# Designing an antibody Fv against the bacteriophage CI repressor

The target is the bacteriophage CI repressor, or possibly one domain of it.

Target sequence: MTHSIQPNGVPELTLGWRIQMAIDAAGLKQTDLMDYFELSRGTISRWCRDDGVPPKRHQIMQIALMTGVNATWLETGKTPTGGGGGEENTDYGLKVRSSTN

The site spans helices and loops, mixing acidic, basic and hydrophobic side chains.

Starting Fv: VH: EVQLQQSGAELVKPGASVKLSCTASGFDDDNKTFHWVKQRPEQGLEWIGRIELDKGEAKYDPKFQGKATITADTSSNSAYLQLSSLTSEDTAVYYCSRFDYPIFQEYWGQGTLVTVSA VL: DIQMTQSPSSLSASLGGKVTITCKASQDRPRLVAWYQHKPGKGPRLLIHYATRLAPGIPSRFSGSGSGRDYSFSISNLEPEDIATYYCLQKGLPRTFGGGTKLEIK

Folding the sequences together gives this model.
């Protein structure tokens, strides 16, 4: 997947770039995500380059938790509305495991 | 039901080898990494290594390099820990564990006691 | 490898009380520290991950704090089922446990 340049000459801020920005802003390294998720360096690097299979929603939410960035911004690229940027990220992106079995 | 079922207790002689198994069932995720942990009486817990089931790639604590061999069998959803050249230092309970990332739950087997005795 | 120095090695406390256990990492661990409860005959149980985050289903009387090299774990409102050995773990490669803390309730 190639990144596009927007009409104003600014590259599109993709999910991969937002992930790398979040890592850098938090003072973390890609190897910290490797350790946290038990994934290869290649997988983390590919996430940050938008190459191949993207991270799942629960992984994106965990990255937001680790880095302290806003989860909506990380997932969608959209800034939070209403200027309420102090809201804590409490959504771990977890699935509810069925107990009916 | 999510389970890790480990093989039964082993009584073995010094110098021999033993192979322990850990079989997963009921997991609902793509990350199929098994961890092995050693617990000696009064020594606490030691991480031995891990293996990704589908990739077969094992990683070890250097202290266990040459002592431990971790393998996997994707078709049976199982991981194995082989311990070679057994000594009394290898007498321990060995646990396997696996993390279910979508629900953020960690599961442990019941443990396998290995006793090395002349 | 990163060493985890856990203290104290044993504790005795009263029901309803509070205890605090510490771990010091030999190198900076950016909050990649977890805390486990271990009872005889069972596998360890994850209580706290990423230094401060409560694992799903774990009561809020368990808590963690710290960053850098210095990490703490606390249990408040102690209950009889809290009798166990507690370990910190750093999640690098290799992973390393602290030496453990045996908790007794008098």
């Amino acid at each position: 997947m190639t990144h596009s340049i927007q009409p104003n000459g600014v590259p599109e801020l993709t999910l991969g770039w937002r992930i790398q920005m979040a890592i850098d802003a938090a003072g973390l390294k890609q190897t910290d995500l490797m350790d946290y998720f038990e994934l290869s360096r290649g997988t983390i690097s590919r996430w940050c380059r938008d190459d191949g299979v993207p991270p799942k929603r629960h992984q994106i939410m965990q990255i937001a938790l680790m880095t302290g960035v806003n989860a909506t911004w990380l997932e969608t690229g959209k800034t939070p509305t209403g200027g309420g940027g102090g809201e804590e990220n409490t959504d771990y992106g977890l699935k509810v495991r069925s107990s009916t079995n | 039901e999510v389970q890790l079922q480990q093989s039964g207790a082993e009584l073995v002689k010094p110098g021999a080898s033993v192979k322990l198994s850990c079989t997963a069932s009921g997991f609902d995720d793509d990350n199929k990494t098994f961890h092995w942990v050693k617990q000696r009486p009064e020594q606490g817990l030691e991480w031995i290594g891990r293996i990704e089931l589908d990739k077969g790639e094992a990683k070890y604590d250097p202290k266990f390099q040459g002592k431990a061999t971790i393998t996997a069998d994707t078709s049976s959803n199982s991981a194995y820990l082989q311990l070679s050249s057994l000594t009394s230092e290898d007498t321990a309970v060995y646990y396997c564990s696996r993390f279910d990332y979508p629900i953020f739950q960690e599961y442990w087997g019941q443990g396998t006691l290995v006793t090395v005795s002349a | 490898d990163i060493q985890m120095t856990q203290s104290p090695s044993s504790l005795s406390a009263s029901l309803g009380g509070k205890v605090t256990i510490t771990c010091k990492a030999s190198q900076d661990r950016p909050r990649l520290v977890a805390w486990y409860q271990h009872k005889p005959g069972k596998g360890p149980r994850l209580l706290i991950h990423y230094a401060t985050r409560l694992a799903p289903g774990i009561p809020s009387r368990f808590s963690g704090s710290g960053s850098g090299r210095d990490y703490s774990f606390s249990i408040s409102n102690l209950e009889p089922e809290d009798i166990a050995t507690y370990y910190c773990l750093q999640k690098g490669l290799p992973r390393t446990f602290g030496g453990g803390t045996k908790l007794e309730i008098k």

Every structure and binding outcome here is computed, with nothing measured. Numbering is sequential along each chain. Binder residues and substitutions follow a VH or VL label, and all other residues are the target's. Each step starts from the best design so far.

## The aromatic patch and its rim

VH Y101 lies against F37 and E38, hydrogen-bonding to both, while VL R53 touches L65 and VL L93 grazes D35. Does VH Y101→F + VL R53→V + VL L93→Q bind more tightly than the start?

Yes, more tightly by prediction, and all three substitutions are kept. VH F101 gives up the hydroxyl but packs against Y36, F37 and E38, with its backbone bonding to Q62. VL V53 still meets L65, VL Q93 makes no lasting contact, and VL H49 gains Y36. Better nonpolar packing may explain the gain.

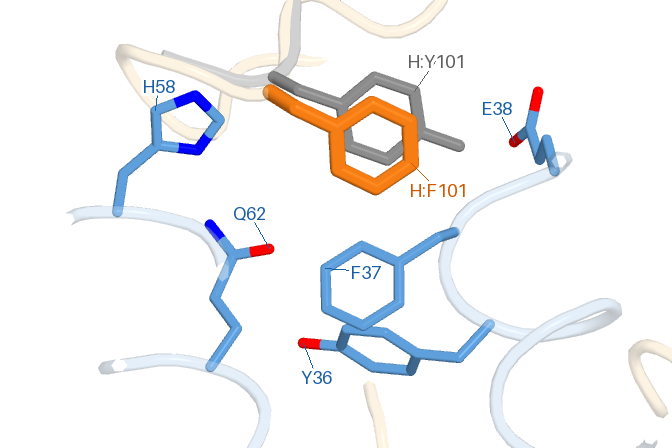
VH Y101→F beside Y36, F37 and E38, with the old side chain gray, the new orange and target residues blue. Only one of the repeated predictions is pictured each time, with dashes for its possible hydrogen bonds; the discussion ignores those that don't recur across predictions.

VH N31 bonds to the F37 backbone, VH F101 covers the aromatic patch, and VL G92 skims D35. What happens with VH N31→S + VH F101→K + VL G92→A?

Predicted binding gets much weaker, and no reliable pose emerges. Charged lysine probably replaces the ring poorly.

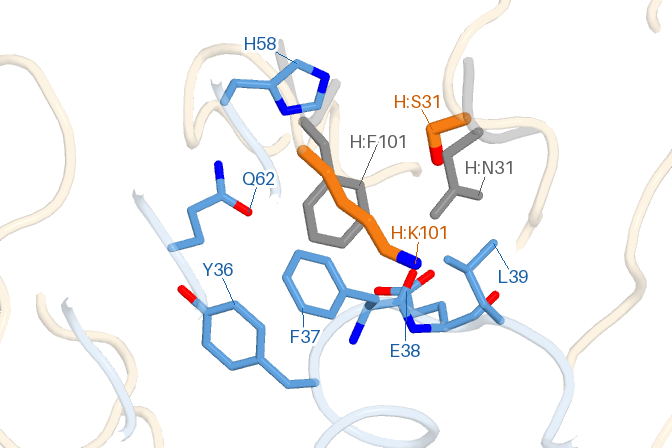
VH F101→K + VH N31→S, overlaid on the earlier pose, near Y36, F37 and E38.

VH D30 forms a salt bridge with K56, VH F104 rests on Q62, and VL L32 on D32 and Y36. Would VH D30→Y + VH F104→N + VL L32→V make a better binder?

Probably not; it looks far worse, and its placement is uncertain. Losing a charge pair and nonpolar bulk together could be responsible.

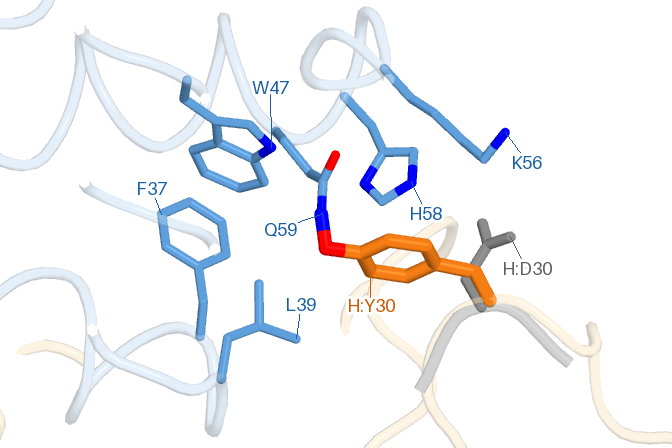
VH D30→Y near K56, H58 and Q59.

VH T33 only brushes E38, as VL G92 does D35. Is VH T33→V + VL G92→D a stronger binder?

No, it is predicted to be weaker. VH V33 packs against E38 and VL H49 bonds to Y36, but VL D92 sits close to D35, where like charges probably repel. The VL R29 salt bridge to D35 and the VH N31 hydrogen bond disappear.

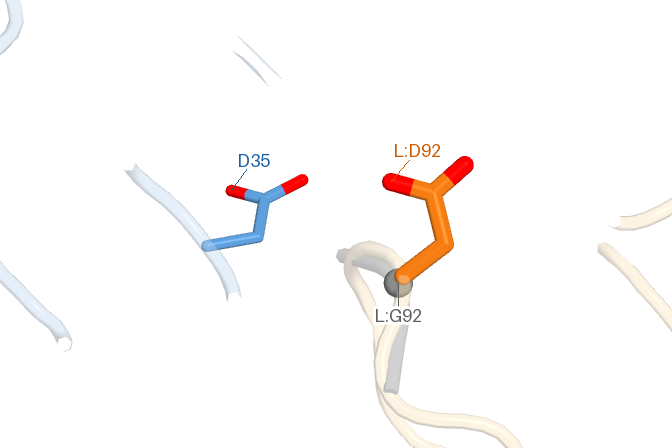
VL G92→D beside D35.

VH N31 and VH F101 hold F37, while VL Y50 lies against Y36 and M66 and bonds to the M66 backbone. Is VH N31→S + VH F101→H + VL Y50→R a gain, a loss or neutral?

A large predicted loss, with no dependable pose. Making both aromatic positions more polar likely undermines the packing around Y36.

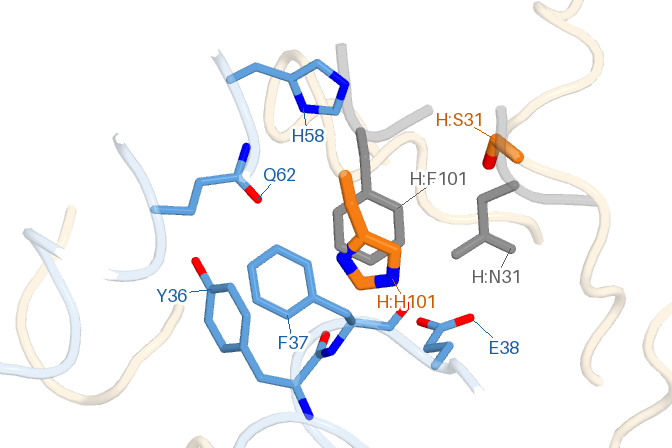
VH F101→H + VH N31→S, overlaid on the earlier pose, near Y36, F37 and E38.

VH R50 grazes E38, and VL L32 leans on D32 and Y36. Is VH R50→F + VL L32→V predicted to bind more strongly?

No, it appears to bind far more weakly. VH F50 finds no steady partner and VL V32 hardly reaches the helix. Y36 trades VL H49 for VH F104. Valine seems too short, and removing a positive charge near E38 may also hurt.

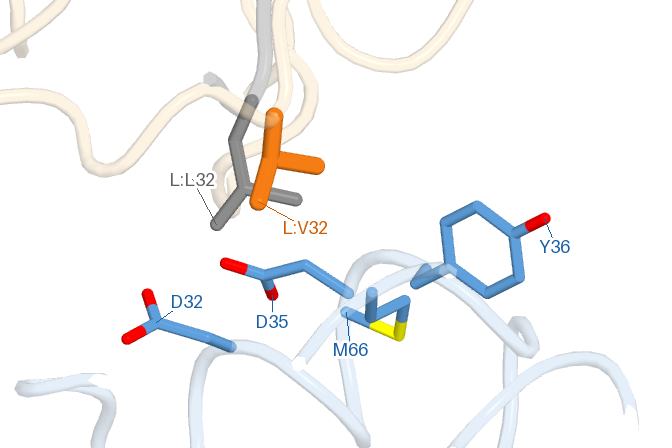
VL L32→V beside D32, D35 and Y36.

## Around CDR-H3 and CDR-L1

VH K55 skims S40, and VH F101 spans Y36, F37 and E38. Does VH K55→I + VH F101→L bind more tightly than the best design so far?

No, far less tightly in the model. The pose shifts, VH I55 makes no lasting contact, and VH L101 meets H58 instead of the patch. Hydrophobicity alone seems insufficient at this position.

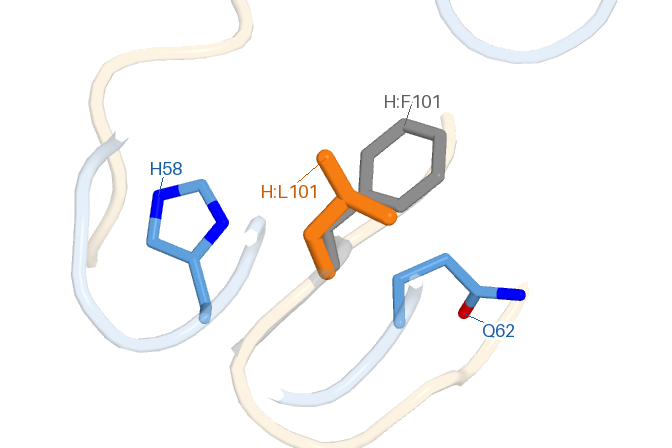
VH F101→L near H58 and Q62.

VH N31 bonds to F37, VH F101 sits on the patch, and VL P30 rests on L28. What happens with VH N31→L + VH F101→Y + VL P30→A?

Predicted binding gets weaker. VH L31 meets E38 but has no side-chain hydrogen bond to offer, and VL A30 scarcely reaches L28. VH Y101 bonds to E38 and the Y36 backbone, yet packs only against F37. Those polar contacts apparently do not repay the losses.

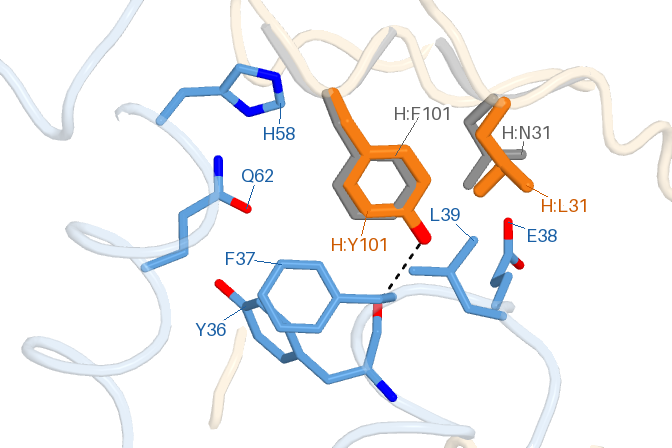
VH F101→Y + VH N31→L near Y36, F37 and E38.

VH F99 brushes E38, and VL L32 covers D32 and Y36. Would VH F99→L + VL L32→S improve the binder?

Probably not; it looks much worse. VH L99 still brushes E38, but VL S32 loses its hold, the pose moves and the VL R29 salt bridge breaks. As with valine, a smaller side chain likely leaves a gap.

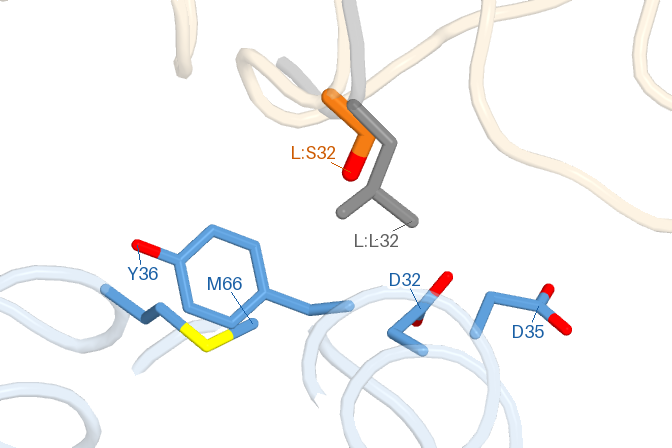
VL L32→S near D32, D35 and Y36.

Next to VH F101 on the patch, VH P102 touches H58, while VL P30 touches L28. Is VH F101→Y + VH P102→H + VL P30→K a stronger binder?

No, it is predicted to be far weaker and has no trustworthy pose. Removing proline may loosen CDR-H3, though its effect is not isolated.

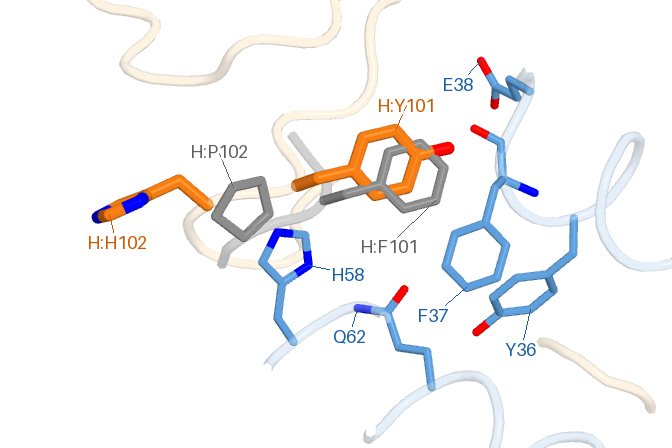
VH F101→Y + VH P102→H, overlaid on the earlier pose, near F37, E38 and H58.

VH D30 pairs with K56, VH F101 occupies the patch, and VL G92 borders D35. Is VH D30→W + VH F101→Q + VL G92→N a gain, a loss or neutral?

A large computed loss. In a shifted pose, VH W30 merely packs against K56 and VH Q101 retains only F37. VL N92 bonds to D32 and D35, which probably cannot offset the lost ring and the broken salt bridges to K56 and D35.

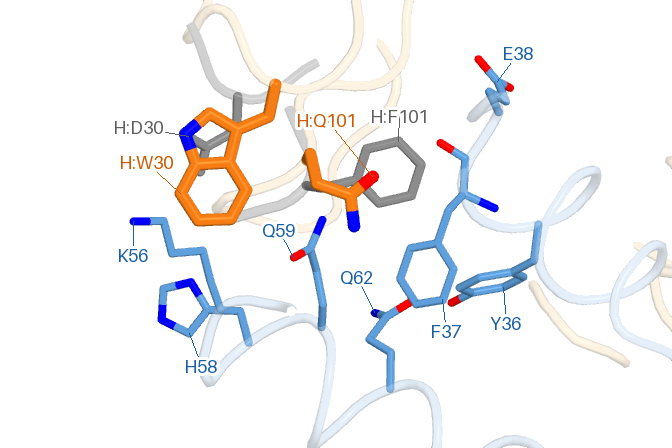
VH F101→Q + VH D30→W near Y36, F37 and K56.

VH F101, VL L32 and framework residue VL H49 all touch Y36. Is VH F101→W + VL L32→Y + VL H49→F predicted to bind more strongly?

No, it appears to bind much more weakly, with no credible pose. Three larger side chains may overcrowd Y36.

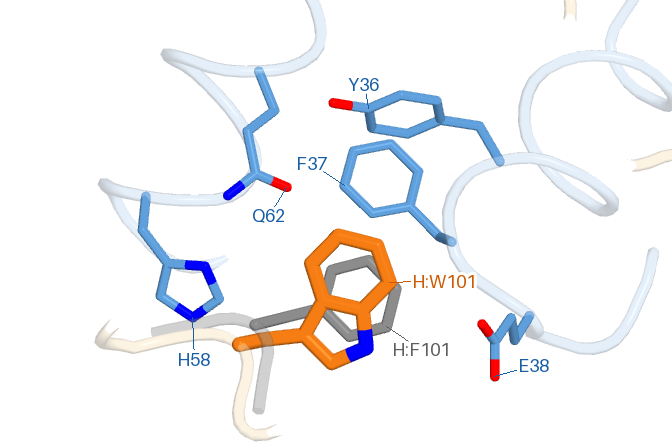
VH F101→W, overlaid on the earlier pose, near Y36, F37 and E38.

## The acidic helix face and neighboring loops

VH F34 has no steady target contact, and VL G92 skims D35. Does VH F34→I + VL G92→S bind more tightly?

Yes, more tightly by prediction, and both are carried forward. VH I34 stays clear of the target, VL S92 bonds to D35, and VL P30 gains D32. A small neutral donor plausibly suits D35 better than aspartate does. However, VH N31, VL R29 and VL H49 lose their interactions, so contacts explain the gain only partly.

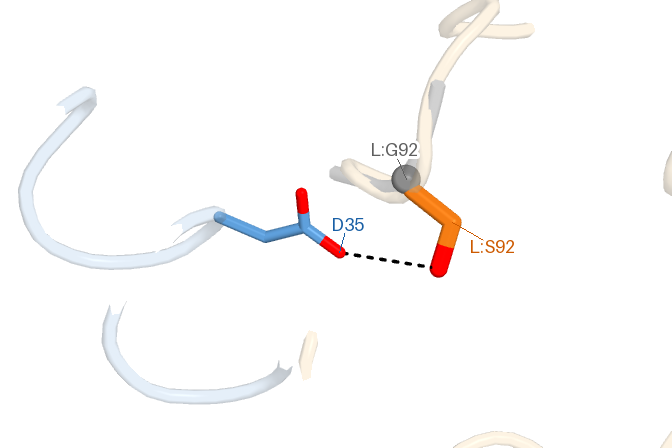
VL G92→S beside D35.

VH T33 grazes E38, VH F104 rests on Q62, and VL P30 on L28 and D32. What happens with VH T33→V + VH F104→N + VL P30→K?

Predicted binding improves, making this the best design so far. VL K30 forms a salt bridge with D32, bonds to the G27 backbone and packs against L28. VH N104 meets L94, VH V33 still grazes E38, and VH N31 regains its bond. Lysine's reach and charge plausibly help. Each substitution also appears in an earlier, weaker variant, so accompanying changes evidently matter.

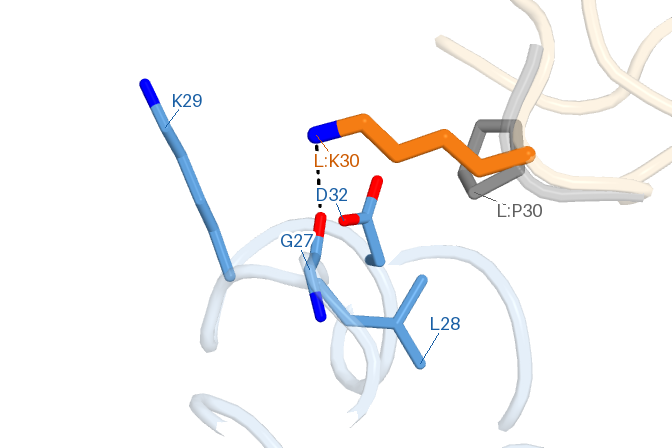
VL P30→K beside G27, L28 and D32.

VH D30 pairs with K56, VL K30 engages G27, L28 and D32, and VH Y107 has no steady contact. Would VH D30→R + VH Y107→L + VL K30→G make a better binder?

Probably not; it looks far worse, and the pose becomes unreliable. Both salt bridges are forfeited, and arginine would likely repel K56.

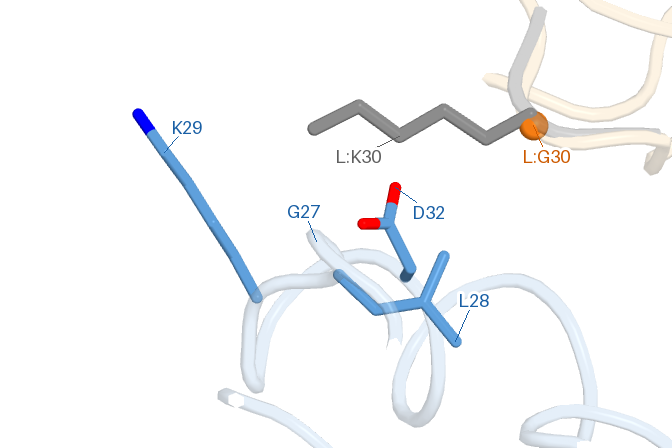
VL K30→G, overlaid on the earlier pose, near G27, L28 and D32.

VH F101 covers the patch, VH Q105 has no lasting contact, and VL K91 brushes D35. Is VH F101→H + VH Q105→E + VL K91→P a stronger binder?

No, it is predicted to be far weaker. VH H101 keeps the packing and adds hydrogen bonds to F37 and E38, while VH E105 and VL P91 make no steady contact. The pose shifts, costing VH H35 its packing on E38 and VL Y50 its packing on Y36. Proline may distort CDR-L3, and the net charge moves toward negative beside an acidic surface.

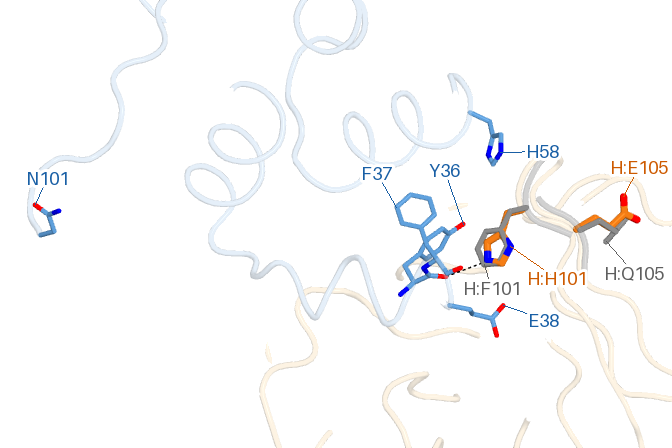
VH F101→H + VH Q105→E near Y36, F37 and E38.

## What the target wants

The best design overall carries VH T33→V + VH F34→I + VH Y101→F + VH F104→N + VL P30→K + VL R53→V + VL G92→S + VL L93→Q. It is predicted to bind far better than the start, with a confidently modelled interface.

Final Fv: VH: EVQLQQSGAELVKPGASVKLSCTASGFDDDNKVIHWVKQRPEQGLEWIGRIELDKGEAKYDPKFQGKATITADTSSNSAYLQLSSLTSEDTAVYYCSRFDFPINQEYWGQGTLVTVSA VL: DIQMTQSPSSLSASLGGKVTITCKASQDRKRLVAWYQHKPGKGPRLLIHYATVLAPGIPSRFSGSGSGRDYSFSISNLEPEDIATYYCLQKSQPRTFGGGTKLEIK

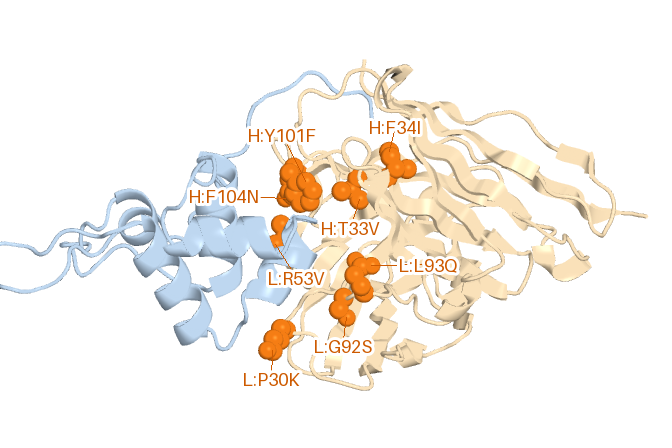
The final complex, with the target pale blue, the binder pale orange and changed side chains as orange spheres.

The predictions favor a snug, largely nonpolar center: VH F101 against Y36, F37 and E38, VL L32 and VL Y50 around Y36, VL V53 on L65, and VH P102 on H58 and K95. Around it they favor complementary charges, with VH D30 facing K56, VH D100 facing R97, VL K30 facing D32 and VL R95 facing E38. VH N31 and VH H35 supply hydrogen bonds to the F37 backbone and E38. Small, neutral VL S92 appears to suit D35, although its hydrogen bond is not consistently present.

Because substitutions come in groups, individual preferences remain inferences. The predictions disfavor replacing VH F101 or VH D30, shrinking VL L32, crowding Y36, and placing an acid beside D35.